Biochemist: Which surface of the phosphocarrier protein HPr does this 92-residue minibinder cover?

The target sequence is: MISYKYVVSDKQGLHATNAMSLCRAASDYESSITLKGERKSADCKNVLALMSLGARQGECLELLVEGPDEDQAAGFLQGLMRTIL

The starting binder is: SRIFLRALEDILRYSEAGDRRAARRALERAARRFRRIVRRLEAAGAEDEPEREALHVARKYAEALEVLVEELDRDPREHRRDVRLLVRDARQ

Structure prediction before any mutation:
Amino acid sequence: MISYKYVVSDKQGLHATNAMSLCRAASDYESSITLKGERKSADCKNVLALMSLGARQGECLELLVEGPDEDQAAGFLQGLMRTIL
Amino acid sequence: SRIFLRALEDILRYSEAGDRRAARRALERAARRFRRIVRRLEAAGAEDEPEREALHVARKYAEALEVLVEELDRDPREHRRDVRLLVRDARQ
Repeated sequence: MISYKYVVSDKQGLHATNAMSLCRAASDYESSITLKGERKSADCKNVLALMSLGARQGECLELLVEGPDEDQAAGFLQGLMRTIL
Repeated sequence: SRIFLRALEDILRYSEAGDRRAARRALERAARRFRRIVRRLEAAGAEDEPEREALHVARKYAEALEVLVEELDRDPREHRRDVRLLVRDARQ
């Protein structure tokens, strides 16, 4: 299991555009991928769940990755989050 | 919501048939419909928990549809993949 914490920098927070990008990337991996916010968690492979997380700029999110391809998934998703979130 | 899922299924059907114009029209109609729902709910006031949740959900649906409209011209493969993901998730 790999854990990565990231503070949201996007002024609009987690919204449809970046949620769809995360979901697309996460859906390519076999690993279980969860994004934990302050109040609830979301499966990164579920766009509607990600959007409902409601993370705002400045909020700390935790990416949890566990599975056969967890190293590849975590590495890519960490870079993606820094780019779009 | 059943209205959102039905719209997505129509859009997916057109997209998989390669009918980009029909897919775009269906997307734009759905986006306008949910924007109107959001405006009505905002105007009525979302005072209790179910009304606040309905407004939150409607806003997310409108936002997702607007992204799909943008994607259709920019990256049709990504658009079709995103529609499939949304259909899958809306069915759950």

Structural biologist: A mostly helical face, with exposed hydrophobic side chains bordered by an arginine and a loop. The binder meets it mainly through helices 3 and 4. All structures and outcomes here are computed, so experiments might disagree.

Biochemist: What happens in the first round, with V67K and R81L?

Structural biologist: Binder V67 rests on target A16 and M20, while R81 hydrogen-bonds to the backbone of target R24 and salt-bridges target D28. The pair is predicted to bind far worse. No reliable pose emerges, but placing a charge against hydrophobic residues may be costly.

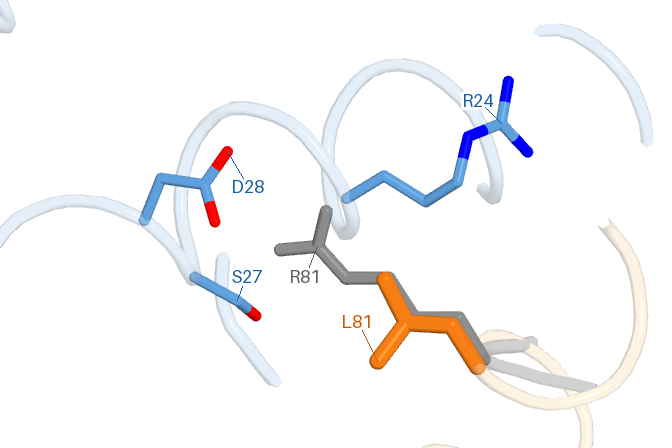
R81L is overlaid on the parent pose near target R24, S27 and D28, with the old side chain gray, the new orange and target residues blue. Throughout, dashed lines are the polar contacts of just the one model drawn; the discussion ignores those that don't recur across predictions.

Biochemist: And K60V, E63Y and E78Q?

Structural biologist: K60 lies against target M51, E63 meets target A16, and E78 salt-bridges target R24. This variant comes out far behind in the prediction. Its placement is uncertain; losing the salt bridge might contribute.

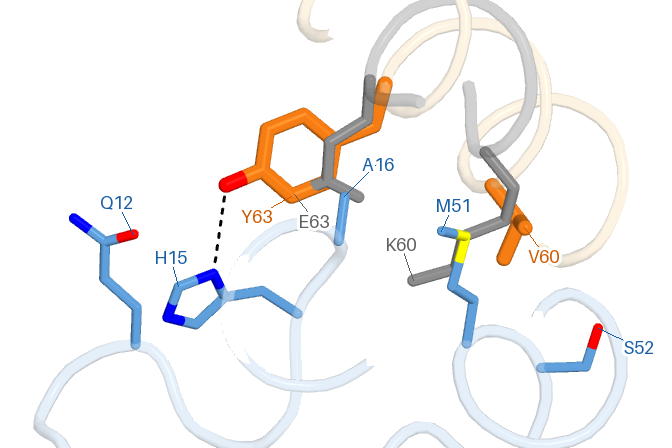
E63Y and K60V appear beside target H15, A16, M51 and S52.

Biochemist: What about K60I with E71R?

Structural biologist: K60 touches target M51, and E71 pairs with target R24. Together the edits are predicted to improve binding, so both enter the parent sequence. I60 packs against target M51 and S52, plausibly suiting methionine better than lysine does. R71 puts a like charge near target R24, so the gain may come despite it.

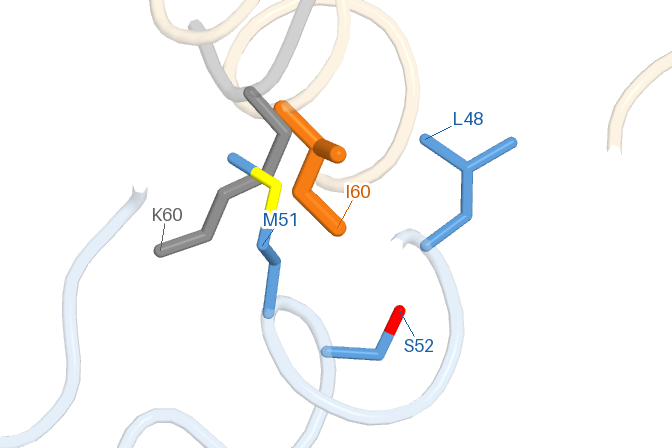
K60I is shown with target L48, M51 and S52.

Biochemist: From that parent sequence, what do E78V, R88K and D89L do?

Structural biologist: On helix 4, E78 pairs with target R24, while R88 and D89 hydrogen-bond to the target backbone at K45 and V47, respectively. The edits are predicted to destabilize the complex greatly. There is no dependable pose, perhaps because valine and leucine cannot replace those polar links.

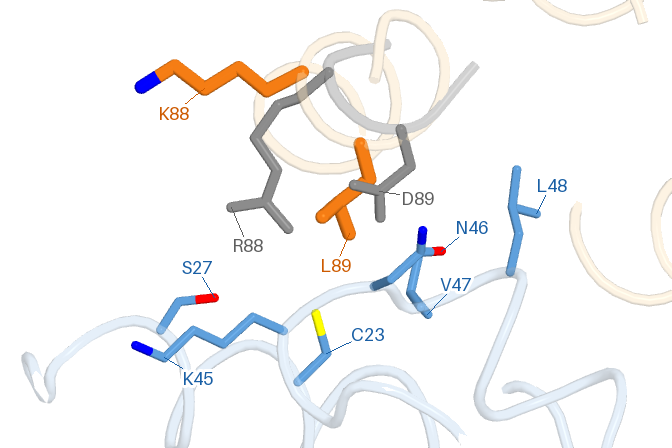
D89L and R88K are overlaid on the parent pose near target K45, N46 and V47.

Biochemist: How do H56E and A64L fare?

Structural biologist: H56 only grazes target S52, and A64 brushes target M20 and M51. The variant is inferior by the score. The binder sits differently, with E56 salt-bridging target R24 and L64 meeting target M20 and V47. Leucine may be too bulky for the original arrangement.

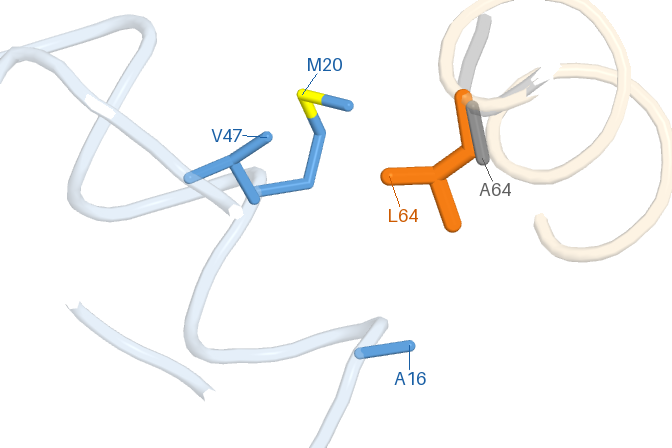
A64L is shown near target A16, M20 and V47, with the old binder overlaid on the variant's pose.

Biochemist: What of I60M and L86I?

Structural biologist: I60 contacts target M51 and S52, and L86 covers target V47 and L48. Predicted binding is far worse. M60 keeps only target M51, and I86 only target V47. Both remain hydrophobic, which suggests that side-chain shape matters too.

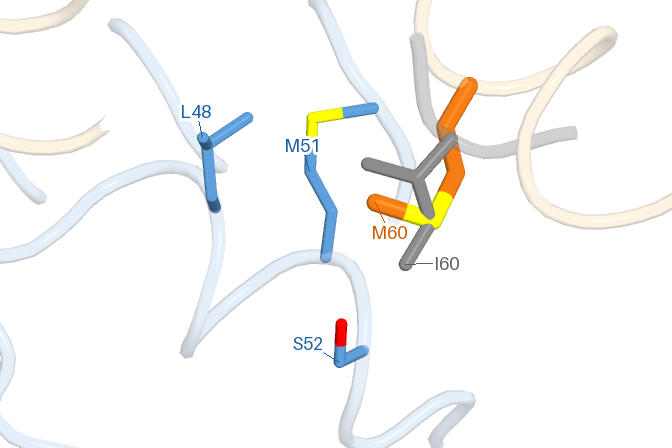
I60M appears with target L48, M51 and S52.

Biochemist: And A64R, D89S and Q92N?

Structural biologist: A64 sits lightly against target M20 and M51, D89 holds target N46 through L48, and terminal Q92 skims target N46. The set is predicted to impair binding severely. No trustworthy pose results; arginine may crowd the methionines, and serine may fall short of the backbone.

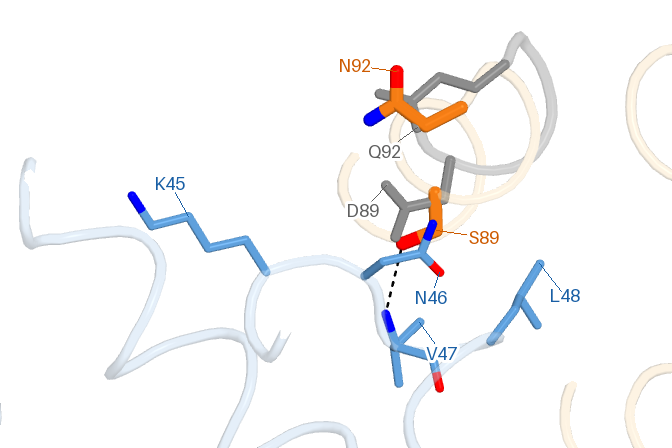
D89S and Q92N are shown beside target N46, V47 and L48.

Biochemist: What does the round with R33I and R81E show?

Structural biologist: R33, on helix 2, has no lasting target contact. R81 salt-bridges target D28 and bonds to the backbone of target R24, close to that residue's positive charge. The prediction is about level, and the parent sequence stays. Neither new residue engages HPr steadily, so relief of repulsion may offset the lost bonds.

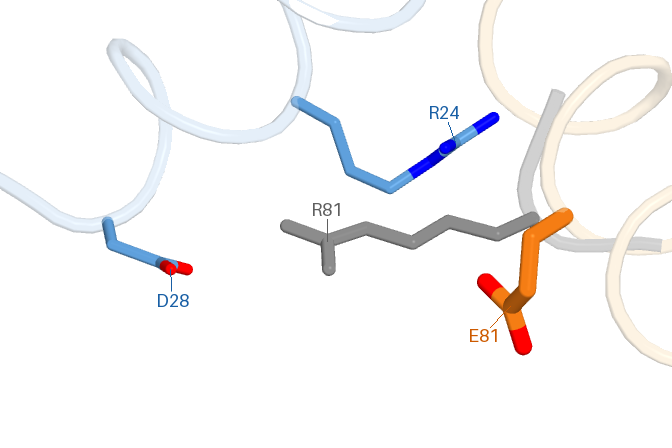
R81E is drawn with target R24 and D28.

Biochemist: How about H56Y, A64V and D89Q?

Structural biologist: H56 brushes target S52, A64 grazes target M20 and M51, and D89 bonds to the backbone of target V47. By the score, this variant is far inferior. Its pose is unresolved, though branched valine or longer glutamine could disturb a close fit.

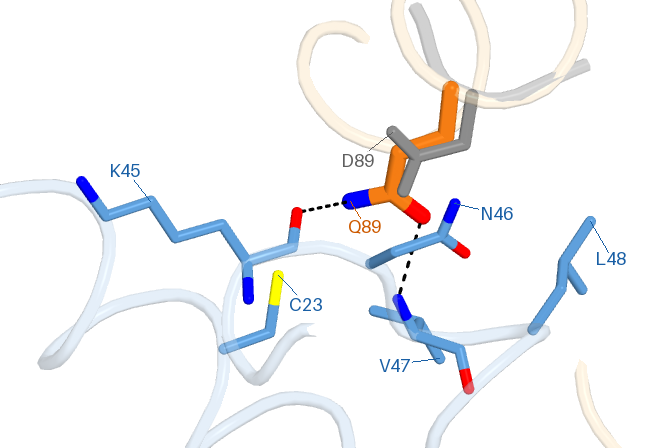
D89Q appears near target N46, V47 and L48.

Biochemist: And F4Y with E63N?

Structural biologist: F4 reaches from helix 1 to target L48. E63 lies against target A16 and M51 and hydrogen-bonds to the former's backbone. The pair falls far behind in the prediction, with no settled pose. Asparagine may be too short for that bond, and tyrosine's hydroxyl may suit leucine poorly.

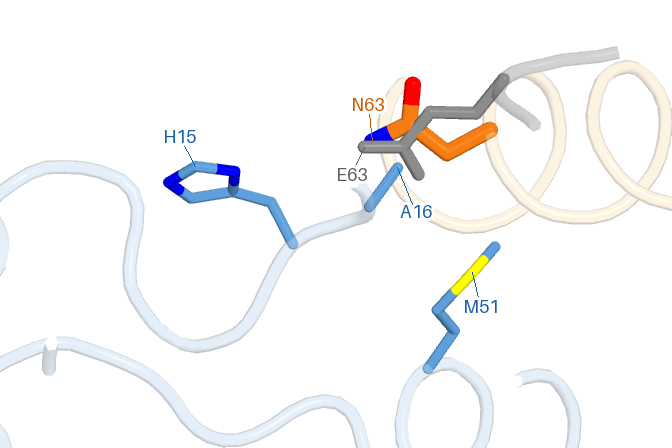
E63N is shown with target H15, A16 and M51.

Biochemist: What follows from E63W and L86F?

Structural biologist: E63 has that same hold on target A16, and L86 rests on target V47 and L48. A large destabilization of the complex is predicted. The new contacts are uncertain, but the rings could overfill both sites.

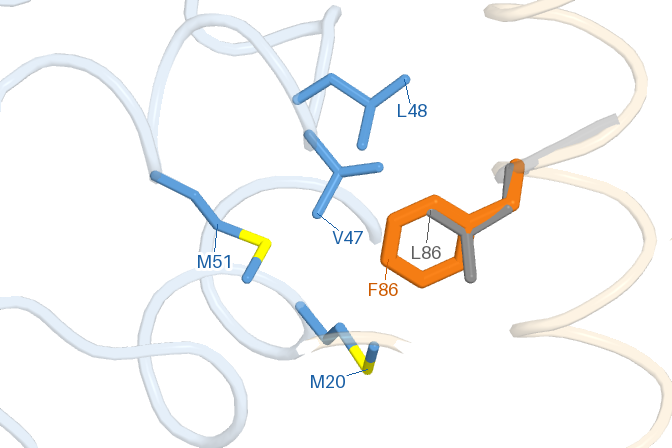
L86F is overlaid on the parent pose among target M20, V47, L48 and M51.

Biochemist: What about F4L, H56Y and A90V?

Structural biologist: F4 leans on target L48, which binder A90 just reaches, and H56 skims target S52. These edits are predicted to impair binding greatly. Without a reliable pose, contacts cannot explain why, though packing around target L48 may suffer.

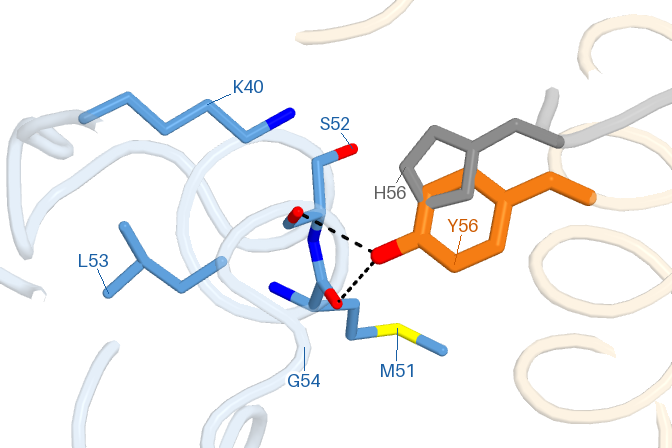
H56Y appears beside target K40, M51 and S52.

Biochemist: And E63F, A64R and D89L together?

Structural biologist: E63 and D89 bond to the target backbone at A16 and V47, and A64 lies near target M20 and M51. The variant is predicted to bind much worse. It finds no clear placement, plausibly because neither phenylalanine nor leucine has a side chain able to make those bonds.

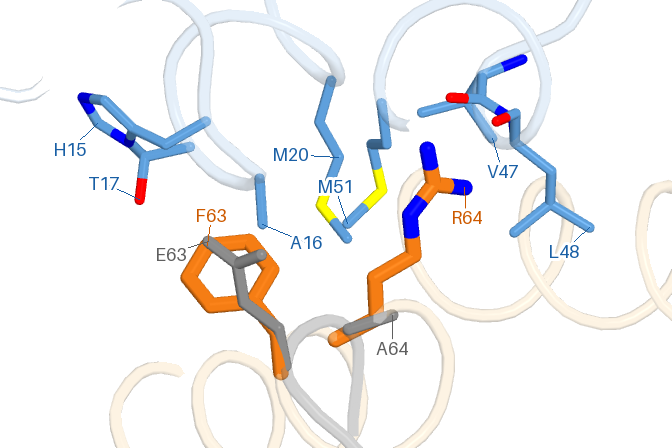
E63F and A64R are overlaid on the parent pose near target A16, M20 and M51.

Biochemist: What happens with A62L, R81E and V83A?

Structural biologist: A62 and V83 lack steady target contacts, while R81 engages target R24 and D28. This set comes out ahead in the prediction and becomes the parent sequence. E81 now salt-bridges target R24, replacing like charges with opposite ones. Binder E63, L86 and D89 gain packing against target H15, M20 and V47, respectively. Since R81E gives no predicted gain alongside R33I, L62 and A83 may help by adjusting the helices, though neither contacts HPr steadily.

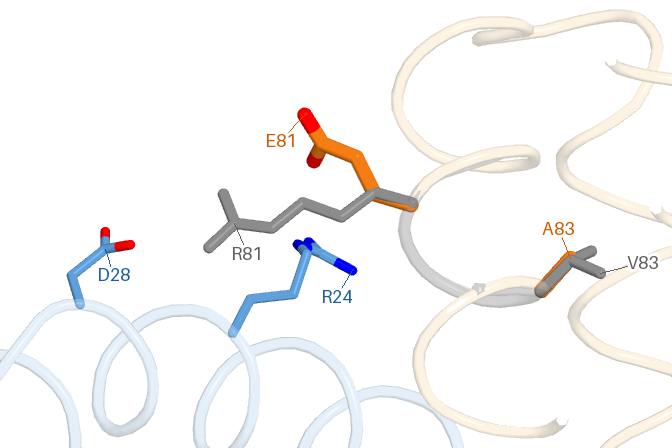
R81E and V83A are shown with target R24 and D28.

Biochemist: How do D48E, V67G and H79F fare?

Structural biologist: V67 rests on target A16 and M20; binder D48, in a loop, and H79, on helix 4, make no steady contact. The variant is superior by the score, and all three edits carry forward. G67 only brushes target A16 and T17, while E48 and F79 stay unengaged. However, L68 now meets target M20, and R71 hydrogen-bonds to target S21 and the target backbone at T17, although I60 loses target S52. Removing valine's bulk may let helix 3 settle closer, but that edit is not isolated.

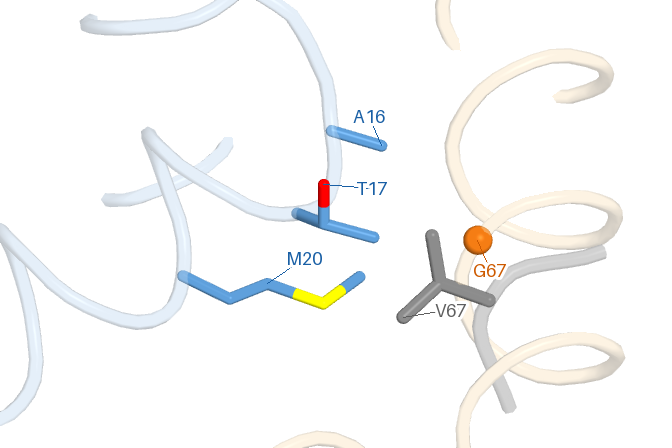
V67G appears with target A16, T17 and M20.

Biochemist: And E70T with R88K?

Structural biologist: E70 grazes target T17, and R88 bonds to the backbone of target K45. The pair is predicted to bind worse and is dropped. K88 keeps the bond, while T70 has no steady contact, so the contacts explain little.

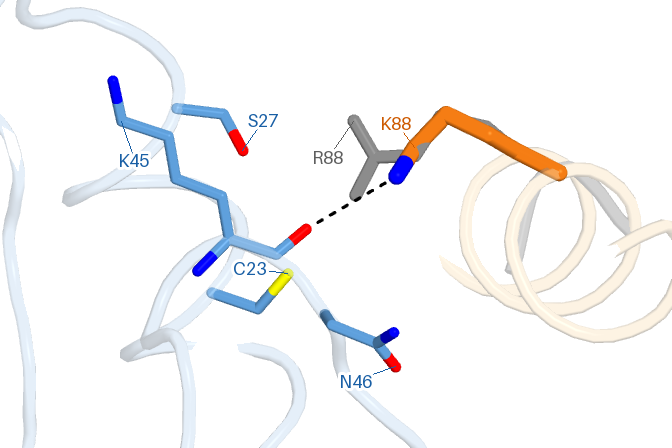
R88K is drawn near target C23, S27, K45 and N46.

Biochemist: Which design stands best overall?

Structural biologist: The one carrying D48E, K60I, A62L, V67G, E71R, H79F, R81E and V83A. It is predicted to bind far better than the start, with a confidently modelled interface.

Its sequence is: SRIFLRALEDILRYSEAGDRRAARRALERAARRFRRIVRRLEAAGAEEEPEREALHVARIYLEALEGLVERLDRDPREFREDARLLVRDARQ

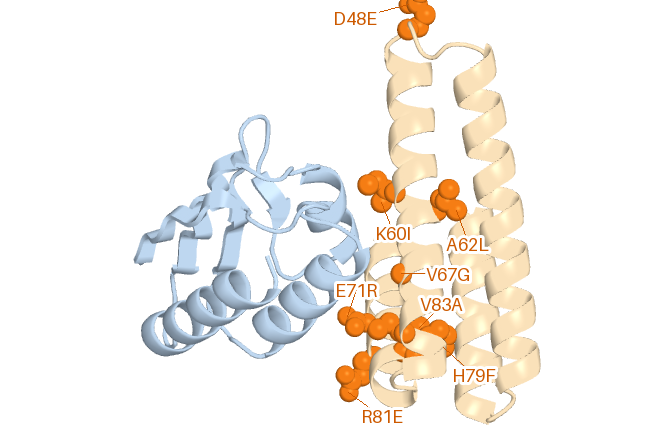
The whole final complex shows the target in pale blue, the binder in pale orange and side chains that differ from the start as orange spheres.

Biochemist: So what does this target want from a binder?

Structural biologist: The predictions favor well-fitted hydrophobic side chains: binder F4, I60, L68 and L86 over target M20, V47, L48 and M51, with L85 against target C23 and R24. They favor acids at binder 78, 81 and 82 around target R24, and hydrogen bonds to the target backbone from E63, R71, R88 and D89. Small residues at binder 64 and 67 appear to allow a close approach.

Because the edits come in groups, individual blame remains an inference. Still, the predictions argue against enlarging binder A64, putting lysine at 67, replacing the acids at 63, 78 or 89, and reshaping F4 or L86, even conservatively.